Engineer: This site on fibrillarin, the rRNA 2'-O-methyltransferase, mixes greasy strand residues with a loop carrying acidic side chains and a tyrosine. How does an antibody Fv cover the nonpolar surface while satisfying the polar groups beside it?

The target: MLIGMVDVIFADVAQPDQSRIVALNAHNFLKNGGHFVISIKANCIDSTAAPEAVFASEVKKMQQENMKPQEQLTLEPYERDHAVVVGIYRYGETRGRW

The starting Fv: VH: QVQLVQSGAEVKKPGASVKVSCKAFGYPLLASVLHWVRQAPGQGLEWVGWIIPILLKTRYAQKFQGRVTMTRDTSISTAYMELSRLRSDDTAVYYCARAVTGGIKSRGSWGQGTMVTVSS VL: DIQMTQSPSSVSASVGDRVTIACQASQYVSNYLNWYQQRPGKAPQLLIYKASNLESGVPSRFSGSGSGTDFTLTINSLQPEDFATYYCQQISARTATFGGGTKLEIK

Structure prediction before any mutation:
């Protein structure tokens, strides 16, 4: 795909390695300072863990990949065990932001 | 802050279709759940349906099944409601409204409304 | 579908009064119940979500209570700007029905 870097990505892929897939897409396509919106369906990632634990684990993995979560919401009561994370993709030094 | 801006008033004949748009500002459309709600002149609020844009999942009130379609265009942060086979009793103001979901902080907001008039 | 019954359909009260509006669901809805205010000629605005949580910017004279099937909106020390119609709304995975509304008139 010969597309330049983008300002926003989103994902609703519900699978065990979701954080890795999103991080790969961000590294390849998302501008520094761009935004991401990610849906997380806990049961599709780890059906044996509490949903909140799955959400926290996935967010932690994202943070290790230059993804800075700004907001986390659930979709209750419309969808159970489902979260939406909104954030900024950022790498390198951010000195001078005061 | 969070703002939903709807398309302008429409006048339609019976049997036609109408498509109302709802553009989101100040908060991502994809991080929202949207209701569509209507209000006939002098009447109360009537739920038409909802959409979860990130999942492209919808639910419609039984009364509108088969006549309503809710969609979105993520590239312009806009949701749509299309109502077909219009009748005179579809005359109403149509609102989009950001639903309250679970999470950190509620930011429920409503569009300004779109008047749809169906007359012969 | 879940029916929402609001009472009264209208009420007249004076500035400073306490007003109570009831909403009853035909089926259990837990605490998934919102309250809205609609001033004449305006779009509705969210007041209370999840039965008892005040939306940001809503005056503390508004409060909500109840769970299950019976819910109440209370306005303490009624103000002139509270002249409006009030609606409850239940939320389930399949429907999101409104009550019939309560018109509050200031004497």
């Amino acid at each position: 795909m010969l597309i330049g870097m983008v300002d926003v990505i989103f994902a609703d892929v519900a699978q065990p390695d979701q954080s890795r897939i999103v991080a790969l897409n961000a590294h390849n396509f998302l501008k520094n300072g761009g935004h991401f919106v990610i849906s997380i369906k806990a049961n599709c990632i780890d059906s044996t863990a509490a949903p909140e634990a799955v959400f926290a684990s996935e967010v932690k993995k994202m943070q290790q990949e230059n993804m800075k979560p700004q907001e986390q919401l659930t979709l209750e009561p419309y969808e159970r065990d489902h979260a939406v994370v909104v954030g900024i993709y950022r790498y390198g030094e951010t000195r001078g932001r005061w | 802050q969070v703002q939903l801006v709807q398309s302008g008033a429409e006048v339609k004949k019976p049997g036609a279709s109408v498509k109302v748009s709802c553009k989101a500002f100040g908060y991502p459309l994809l991080a929202s759940v949207l209701h569509w709600v209507r209000q006939a002149p002098g009447q109360g609020l009537e739920w038409v349906g909802w959409i979860i844009p990130i999942l492209l999942k919808t639910r419609y009130a039984q009364k509108f099944q088969g006549r309503v379609t809710m969609t979105r265009d993520t590239s312009i942060s806009t949701a749509y409601m299309e109502l077909s086979r219009l009748r005179s009793d579809d005359t109403a103001v149509y609102y989009c409204a950001r639903a309250v979901t679970g999470g950190i902080k509620s930011r429920g907001s409503w569009g300004q409304g779109t008047m749809v008039t169906v007359s012969s | 579908d879940i029916q929402m019954t609001q009472s009264p359909s209208s009420v007249s009260a004076s500035v400073g009064d306490r007003v109570t509006i009831a909403c009853q669901a035909s089926q259990y809805v837990s605490n998934y119940l919102n309250w809205y205010q609609q001033r004449p000629g305006k779009a509705p605005q969210l007041l209370i979500y999840k039965a008892s949580n005040l939306e940001s910017g809503v005056p503390s004279r508004f409060s909500g209570s109840g769970s299950g099937t019976d819910f109440t909106l209370t306005i303490n020390s009624l103000q002139p700007e509270d002249f409006a119609t009030y609606y409850c709304q239940q939320i389930s995975a399949r429907t999101a029905t409104f009550g019939g509304g309560t018109k509050l008139e200031i004497k």

Analyst: Every structure and binding effect here is a computer prediction, not a measurement. Numbering is sequential along each chain. Each design is compared with the template, the best design so far.

Engineer: What does heavy-chain threonine 101 to leucine do, in CDR-H3?

Analyst: It ranks higher and becomes the template. Threonine hydrogen-bonds to the backbone of target Thr74 and touches target Leu75 and Tyr78. Leucine gives up that bond but also reaches target Leu73. The added nonpolar contact seems to outweigh the loss, even though heavy-chain Gly102 loses hydrogen bonds too.

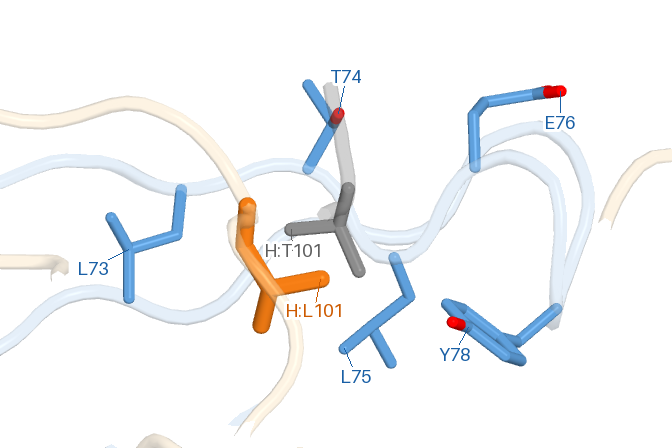
Heavy-chain threonine 101 (gray) to leucine (orange), with target Leu73, Thr74, Leu75 and Tyr78 in blue. In every panel, a dashed line is a polar contact in that particular model; some don't hold up in repeat predictions, and the text doesn't count them.

Engineer: Take heavy-chain leucine 29 to isoleucine in CDR-H1, with light-chain isoleucine 91 to glutamine in CDR-L3.

Analyst: That ranks far lower. Heavy-chain position 29 has no steady target contact either way. Light-chain Ile91 rests against target Pro77 and Tyr78, while glutamine hydrogen-bonds to the tyrosine and leaves the proline. Lost nonpolar cover may matter, but neither change is isolated.

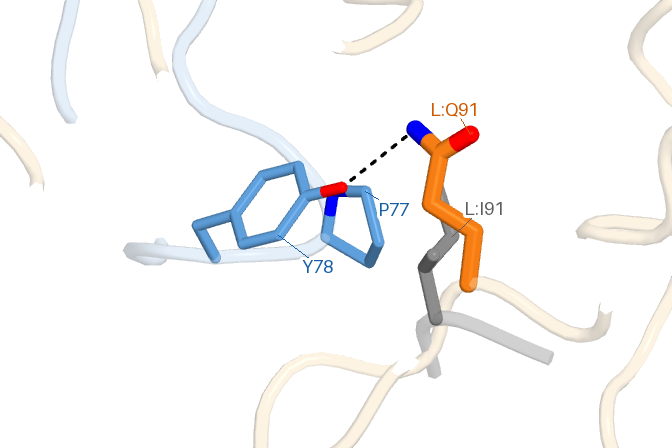
Light-chain isoleucine 91 to glutamine, beside target Pro77 and Tyr78.

Engineer: And heavy-chain tryptophan 50 to methionine, in CDR-H2?

Analyst: The change is computed to be strongly unfavorable. Tryptophan lays its broad ring against target Tyr78. The methionine design has no reliable placement on the target, so its contacts cannot explain the drop.

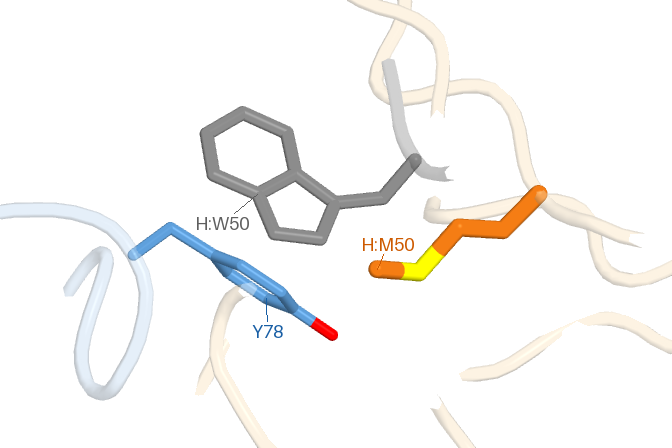
Heavy-chain tryptophan 50 to methionine, near target Tyr78.

Engineer: How about heavy-chain isoleucine 54 to methionine, in CDR-H2, plus heavy-chain leucine 101 to phenylalanine?

Analyst: The modelled interaction gets much weaker. In the template, the isoleucine lies across target Val37, Ile38 and Ser39, and the leucine meets target Leu73, Leu75 and Tyr78. Both replacements remain hydrophobic, so shape may be the difficulty, though no dependable structure emerges to show it.

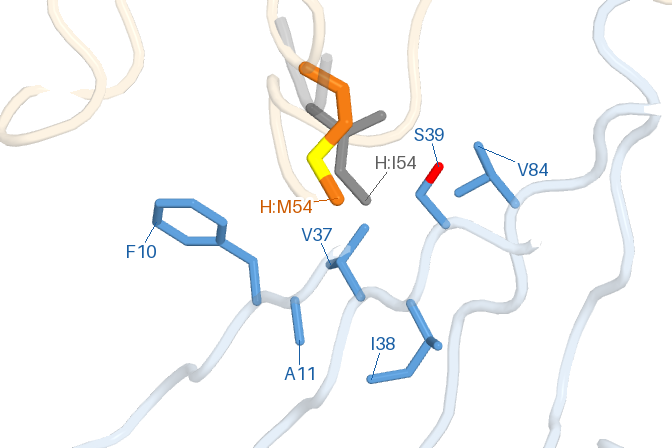
Heavy-chain isoleucine 54 to methionine, with target Val37, Ile38 and Ser39.

Engineer: What about heavy-chain leucine 30 to phenylalanine and isoleucine 52 to threonine, in CDR-H1 and CDR-H2?

Analyst: Together they rank far lower. The leucine contacts target Val37, and the isoleucine only grazes target Leu75, Tyr78 and Glu79. One change adds bulk and the other polarity, but the resulting complex is too uncertain to interpret.

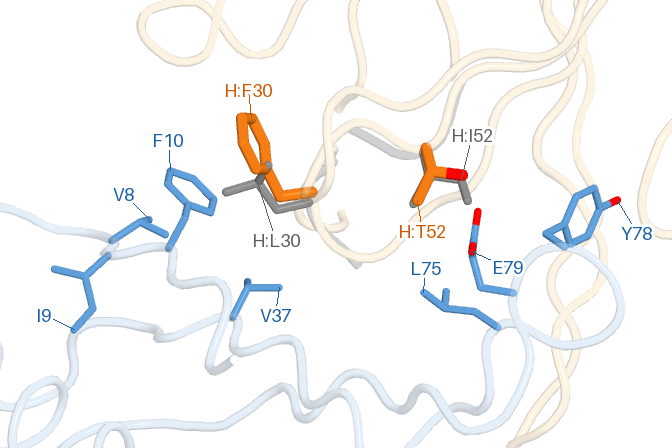
Heavy-chain leucine 30 to phenylalanine and isoleucine 52 to threonine, with target Phe10, Val37, Leu75 and Tyr78.

Engineer: Consider heavy-chain tyrosine 27 to phenylalanine, in CDR-H1, with heavy-chain isoleucine 54 to tryptophan.

Analyst: This pair is computed to be highly unfavorable, with no trustworthy binding geometry. Phenylalanine lacks the hydroxyl that tyrosine can use in its hydrogen bond to target Glu71. Tryptophan may crowd the target strand around Val37. Either could contribute.

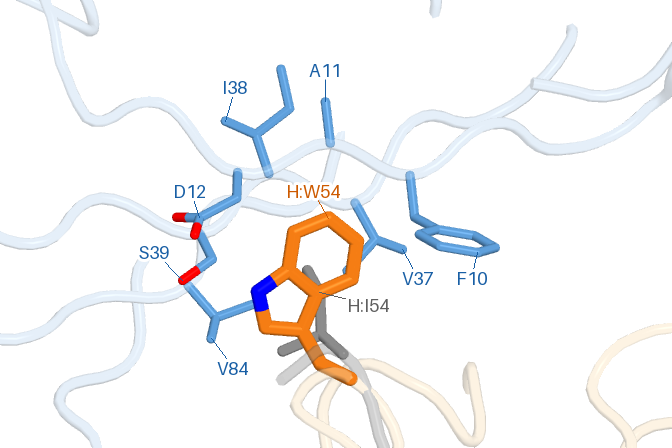
Heavy-chain isoleucine 54 to tryptophan, with target Phe10, Val37, Ile38 and Ser39.

Engineer: What happens with heavy-chain leucine 55 to tyrosine, in CDR-H2?

Analyst: It ranks lower. Leucine touches target Asp12, Glu79 and His82. Tyrosine leaves Glu79, reaches target Lys41 and Leu75, and hydrogen-bonds to target Ser39. Those broader contacts do not readily explain the decline.

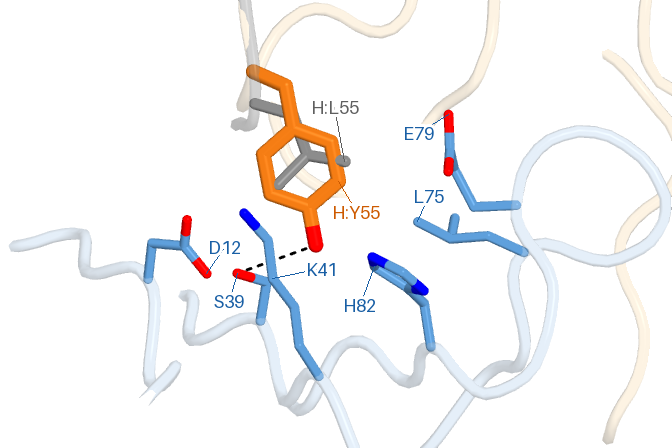
Heavy-chain leucine 55 to tyrosine, among target Asp12, Ser39, Lys41, Glu79 and His82.

Engineer: And heavy-chain alanine 31 to tryptophan with light-chain tyrosine 32 to asparagine, each in its chain's first CDR?

Analyst: The modelled interaction becomes far weaker, and the Fv cannot be placed with confidence. The alanine sits just within reach of target Val37, Leu73, Val84 and Val86, where tryptophan may not fit. The light-chain change also removes a ring that leans on target Pro77, so the cause stays open.

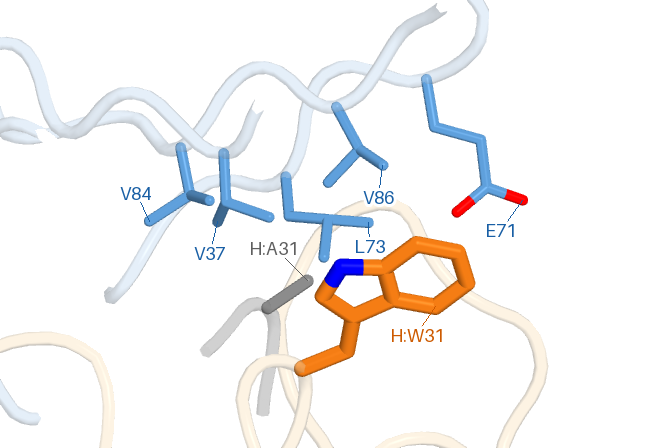
Heavy-chain alanine 31 to tryptophan, facing target Val37, Leu73, Val84 and Val86.

Engineer: Take heavy-chain valine 33 to aspartate, in CDR-H1, with heavy-chain isoleucine 54 to methionine.

Analyst: This design ranks far lower and yields no credible complex. Valine contacts target Tyr78, and burying a charge there could be costly. However, the same methionine appears in another much weaker design, so aspartate cannot take the blame alone.

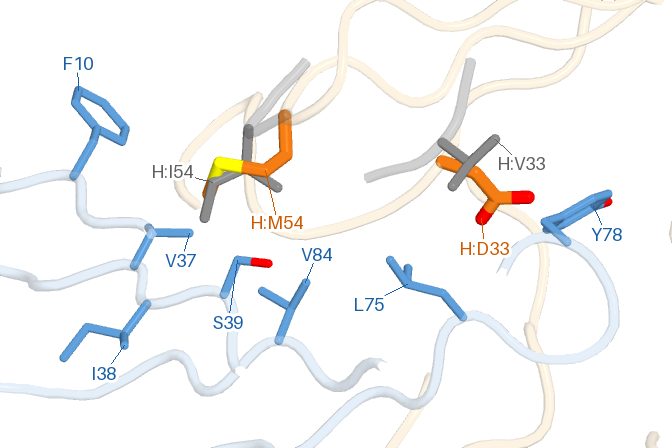
Heavy-chain valine 33 to aspartate and isoleucine 54 to methionine, with target Val37, Ser39 and Tyr78.

Engineer: How do heavy-chain tyrosine 27 to valine and leucine 101 to histidine fare?

Analyst: They are computed to be unfavorable. Valine loses the tyrosine's contacts with target Glu71 and Leu73. Histidine keeps Leu73 and hydrogen-bonds to the backbone of target Thr74, but lets go of target Leu75 and Tyr78. Heavy-chain Ile104 picks up Leu73, apparently without making up the difference.

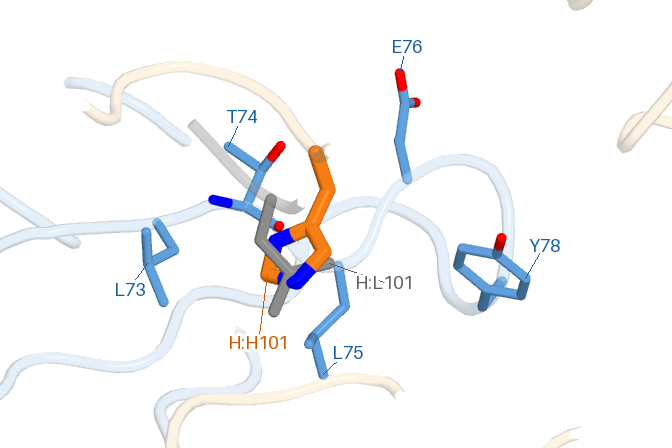
Heavy-chain leucine 101 to histidine, with target Leu73, Thr74, Leu75 and Tyr78.

Engineer: What about light-chain serine 92 to arginine, in CDR-L3?

Analyst: The ranking is essentially unchanged, and the template stays. Serine only brushes target Pro77, and arginine finds no lasting partner, which suggests this position contributes little.

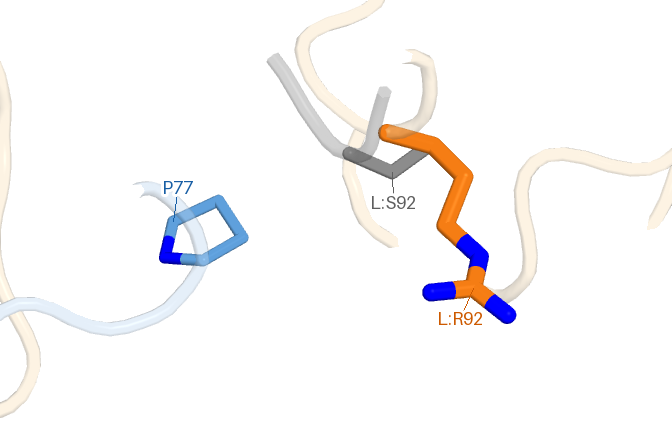
Light-chain serine 92 to arginine, near target Pro77.

Engineer: And heavy-chain tryptophan 50 to methionine, paired with heavy-chain isoleucine 104 to histidine in CDR-H3?

Analyst: It ranks about level and is not carried forward. Methionine keeps the contact with target Tyr78, histidine reaches target Leu73 where isoleucine has no steady partner, and heavy-chain Arg59 gains a salt bridge to target Glu79. These gains may compensate. Since methionine alone ranks far lower, its effect appears to depend on context.

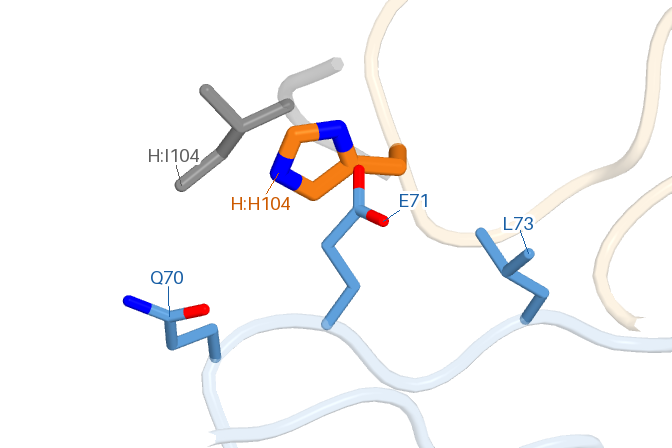
Heavy-chain isoleucine 104 to histidine, with target Gln70, Glu71 and Leu73.

Engineer: Consider heavy-chain glycine 102 to asparagine and light-chain alanine 93 to serine, each in its chain's third CDR.

Analyst: The modelled interaction gets stronger, and both changes enter the template. Glycine merely skims target Leu73, whereas asparagine forms a backbone-to-backbone hydrogen bond with target Thr74. Serine comes lightly against target Pro77 and Tyr78, which alanine does not steadily reach. Backbone pairing may help, but the credit cannot be divided.

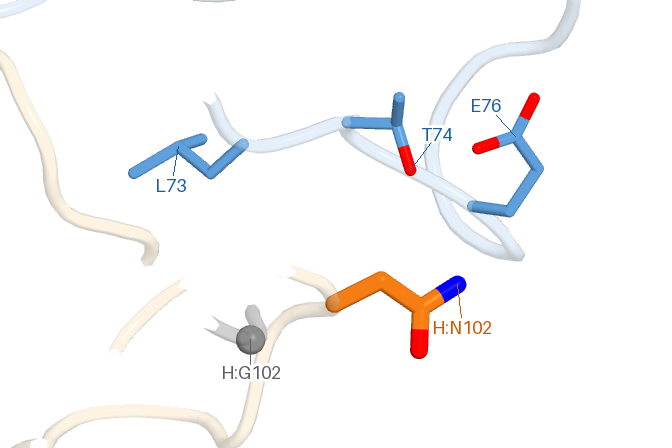
Heavy-chain glycine 102 to asparagine, alongside target Leu73, Thr74 and Glu76.

Engineer: What of heavy-chain proline 28 to leucine, in CDR-H1, with heavy-chain isoleucine 104 to arginine?

Analyst: The pair is computed to be favorable and is carried forward. Both positions actually lose contact: leucine drops the proline's contact with target Val37, and arginine only grazes target Glu71 and Leu73, whereas isoleucine rests on Leu73 in this template. Meanwhile heavy-chain Tyr27 leaves Glu71 for target Val8, His35 and Val86. The benefit may therefore be indirect, through a better seat for that ring.

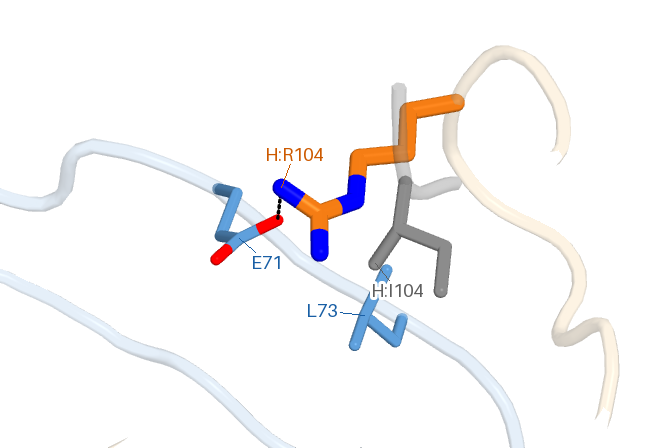
Heavy-chain isoleucine 104 to arginine, near target Glu71 and Leu73.

Engineer: How about heavy-chain tyrosine 27 to tryptophan and asparagine 102 to proline?

Analyst: The ranking holds about steady, so the template is kept. Tryptophan retains target Val8, His35 and Val86, loses Val37, and adds a hydrogen bond to that histidine. Proline, which has no backbone NH, loses the asparagine's hydrogen bonds to target Thr74. A gain and a loss may cancel.

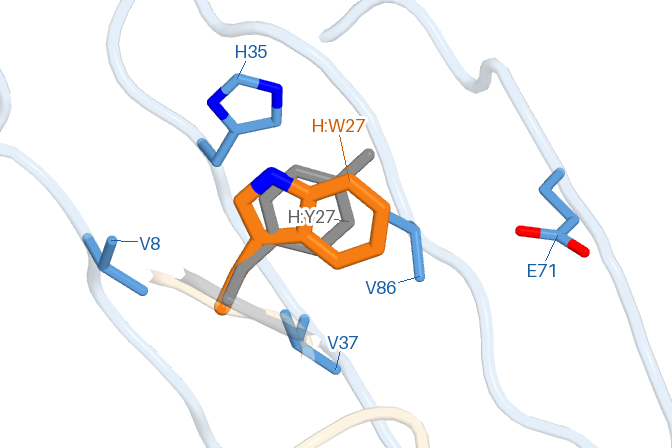
Heavy-chain tyrosine 27 to tryptophan, with target Val8, His35, Val37 and Val86.

Engineer: And heavy-chain leucine 101 to aspartate?

Analyst: The modelled interaction gets weaker. Aspartate keeps target Leu73 but loses Leu75 and Tyr78, and heavy-chain Tyr27 slips off target Val8, His35 and Val86. New contacts from heavy-chain Leu28 to target His35 and heavy-chain Asn102 to the target Glu76 backbone do not offset this. A carboxylate probably suits this greasy patch poorly.

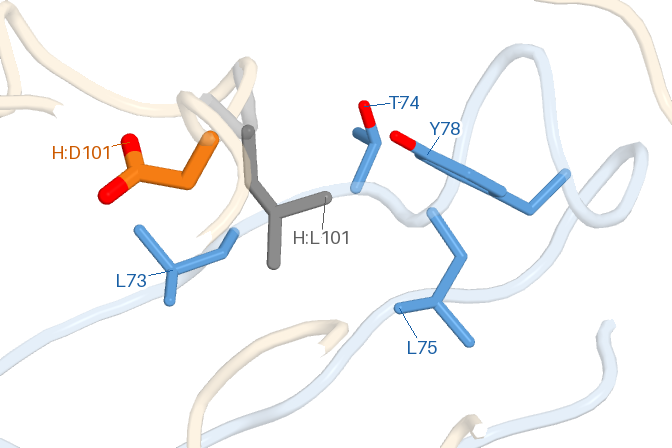
Heavy-chain leucine 101 to aspartate, with target Leu73, Thr74, Leu75 and Tyr78.

Engineer: Which design ranks highest overall?

Analyst: The one carrying heavy-chain Leu28, Leu101, Asn102 and Arg104 with light-chain Ser93. It ranks far higher than the start, and its predicted interface is moderately confident.

Its sequence: VH: QVQLVQSGAEVKKPGASVKVSCKAFGYLLLASVLHWVRQAPGQGLEWVGWIIPILLKTRYAQKFQGRVTMTRDTSISTAYMELSRLRSDDTAVYYCARAVLNGRKSRGSWGQGTMVTVSS VL: DIQMTQSPSSVSASVGDRVTIACQASQYVSNYLNWYQQRPGKAPQLLIYKASNLESGVPSRFSGSGSGTDFTLTINSLQPEDFATYYCQQISSRTATFGGGTKLEIK

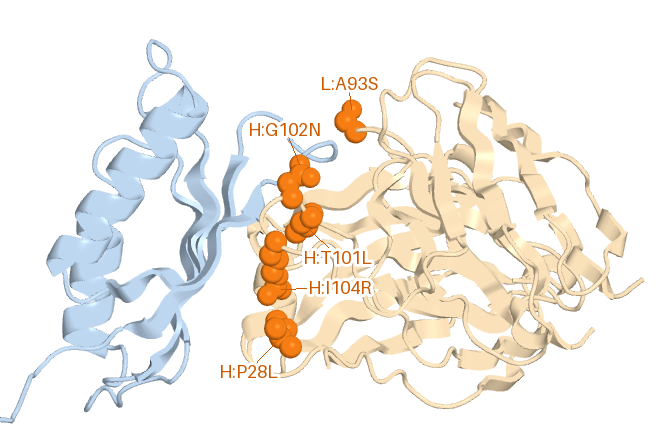
The whole final complex, with the target pale blue, the binder pale orange and side chains that differ from the start as orange spheres.

Engineer: So what does this target want from a binder?

Analyst: The predictions favor well-fitted nonpolar cover. The clearest case is heavy-chain position 101, where leucine spans target Leu73, Leu75 and Tyr78 and outranks threonine and aspartate. That tyrosine is also enclosed by heavy-chain Val33, Trp50 and Ala99 and light-chain Ile91, with a hydrogen bond from heavy-chain His35. Over the target strands, the favored design places an aromatic ring at heavy-chain position 27 and aliphatic side chains at 30, 54 and 55.

Polar contacts complete the modelled interface. Heavy-chain Asn102 and light-chain Ser93 pair with the backbones of target Thr74 and Pro77 respectively, and heavy-chain Lys57 forms a salt bridge with target Glu79.

The predictions argue against aspartate at heavy-chain position 101, tyrosine at 55 and methionine alone at 50. Less certainly, because those changes come in pairs, they disfavor longer or bulkier side chains at heavy-chain positions 30, 31 and 54, and polar replacements for the nonpolar residues around target Tyr78.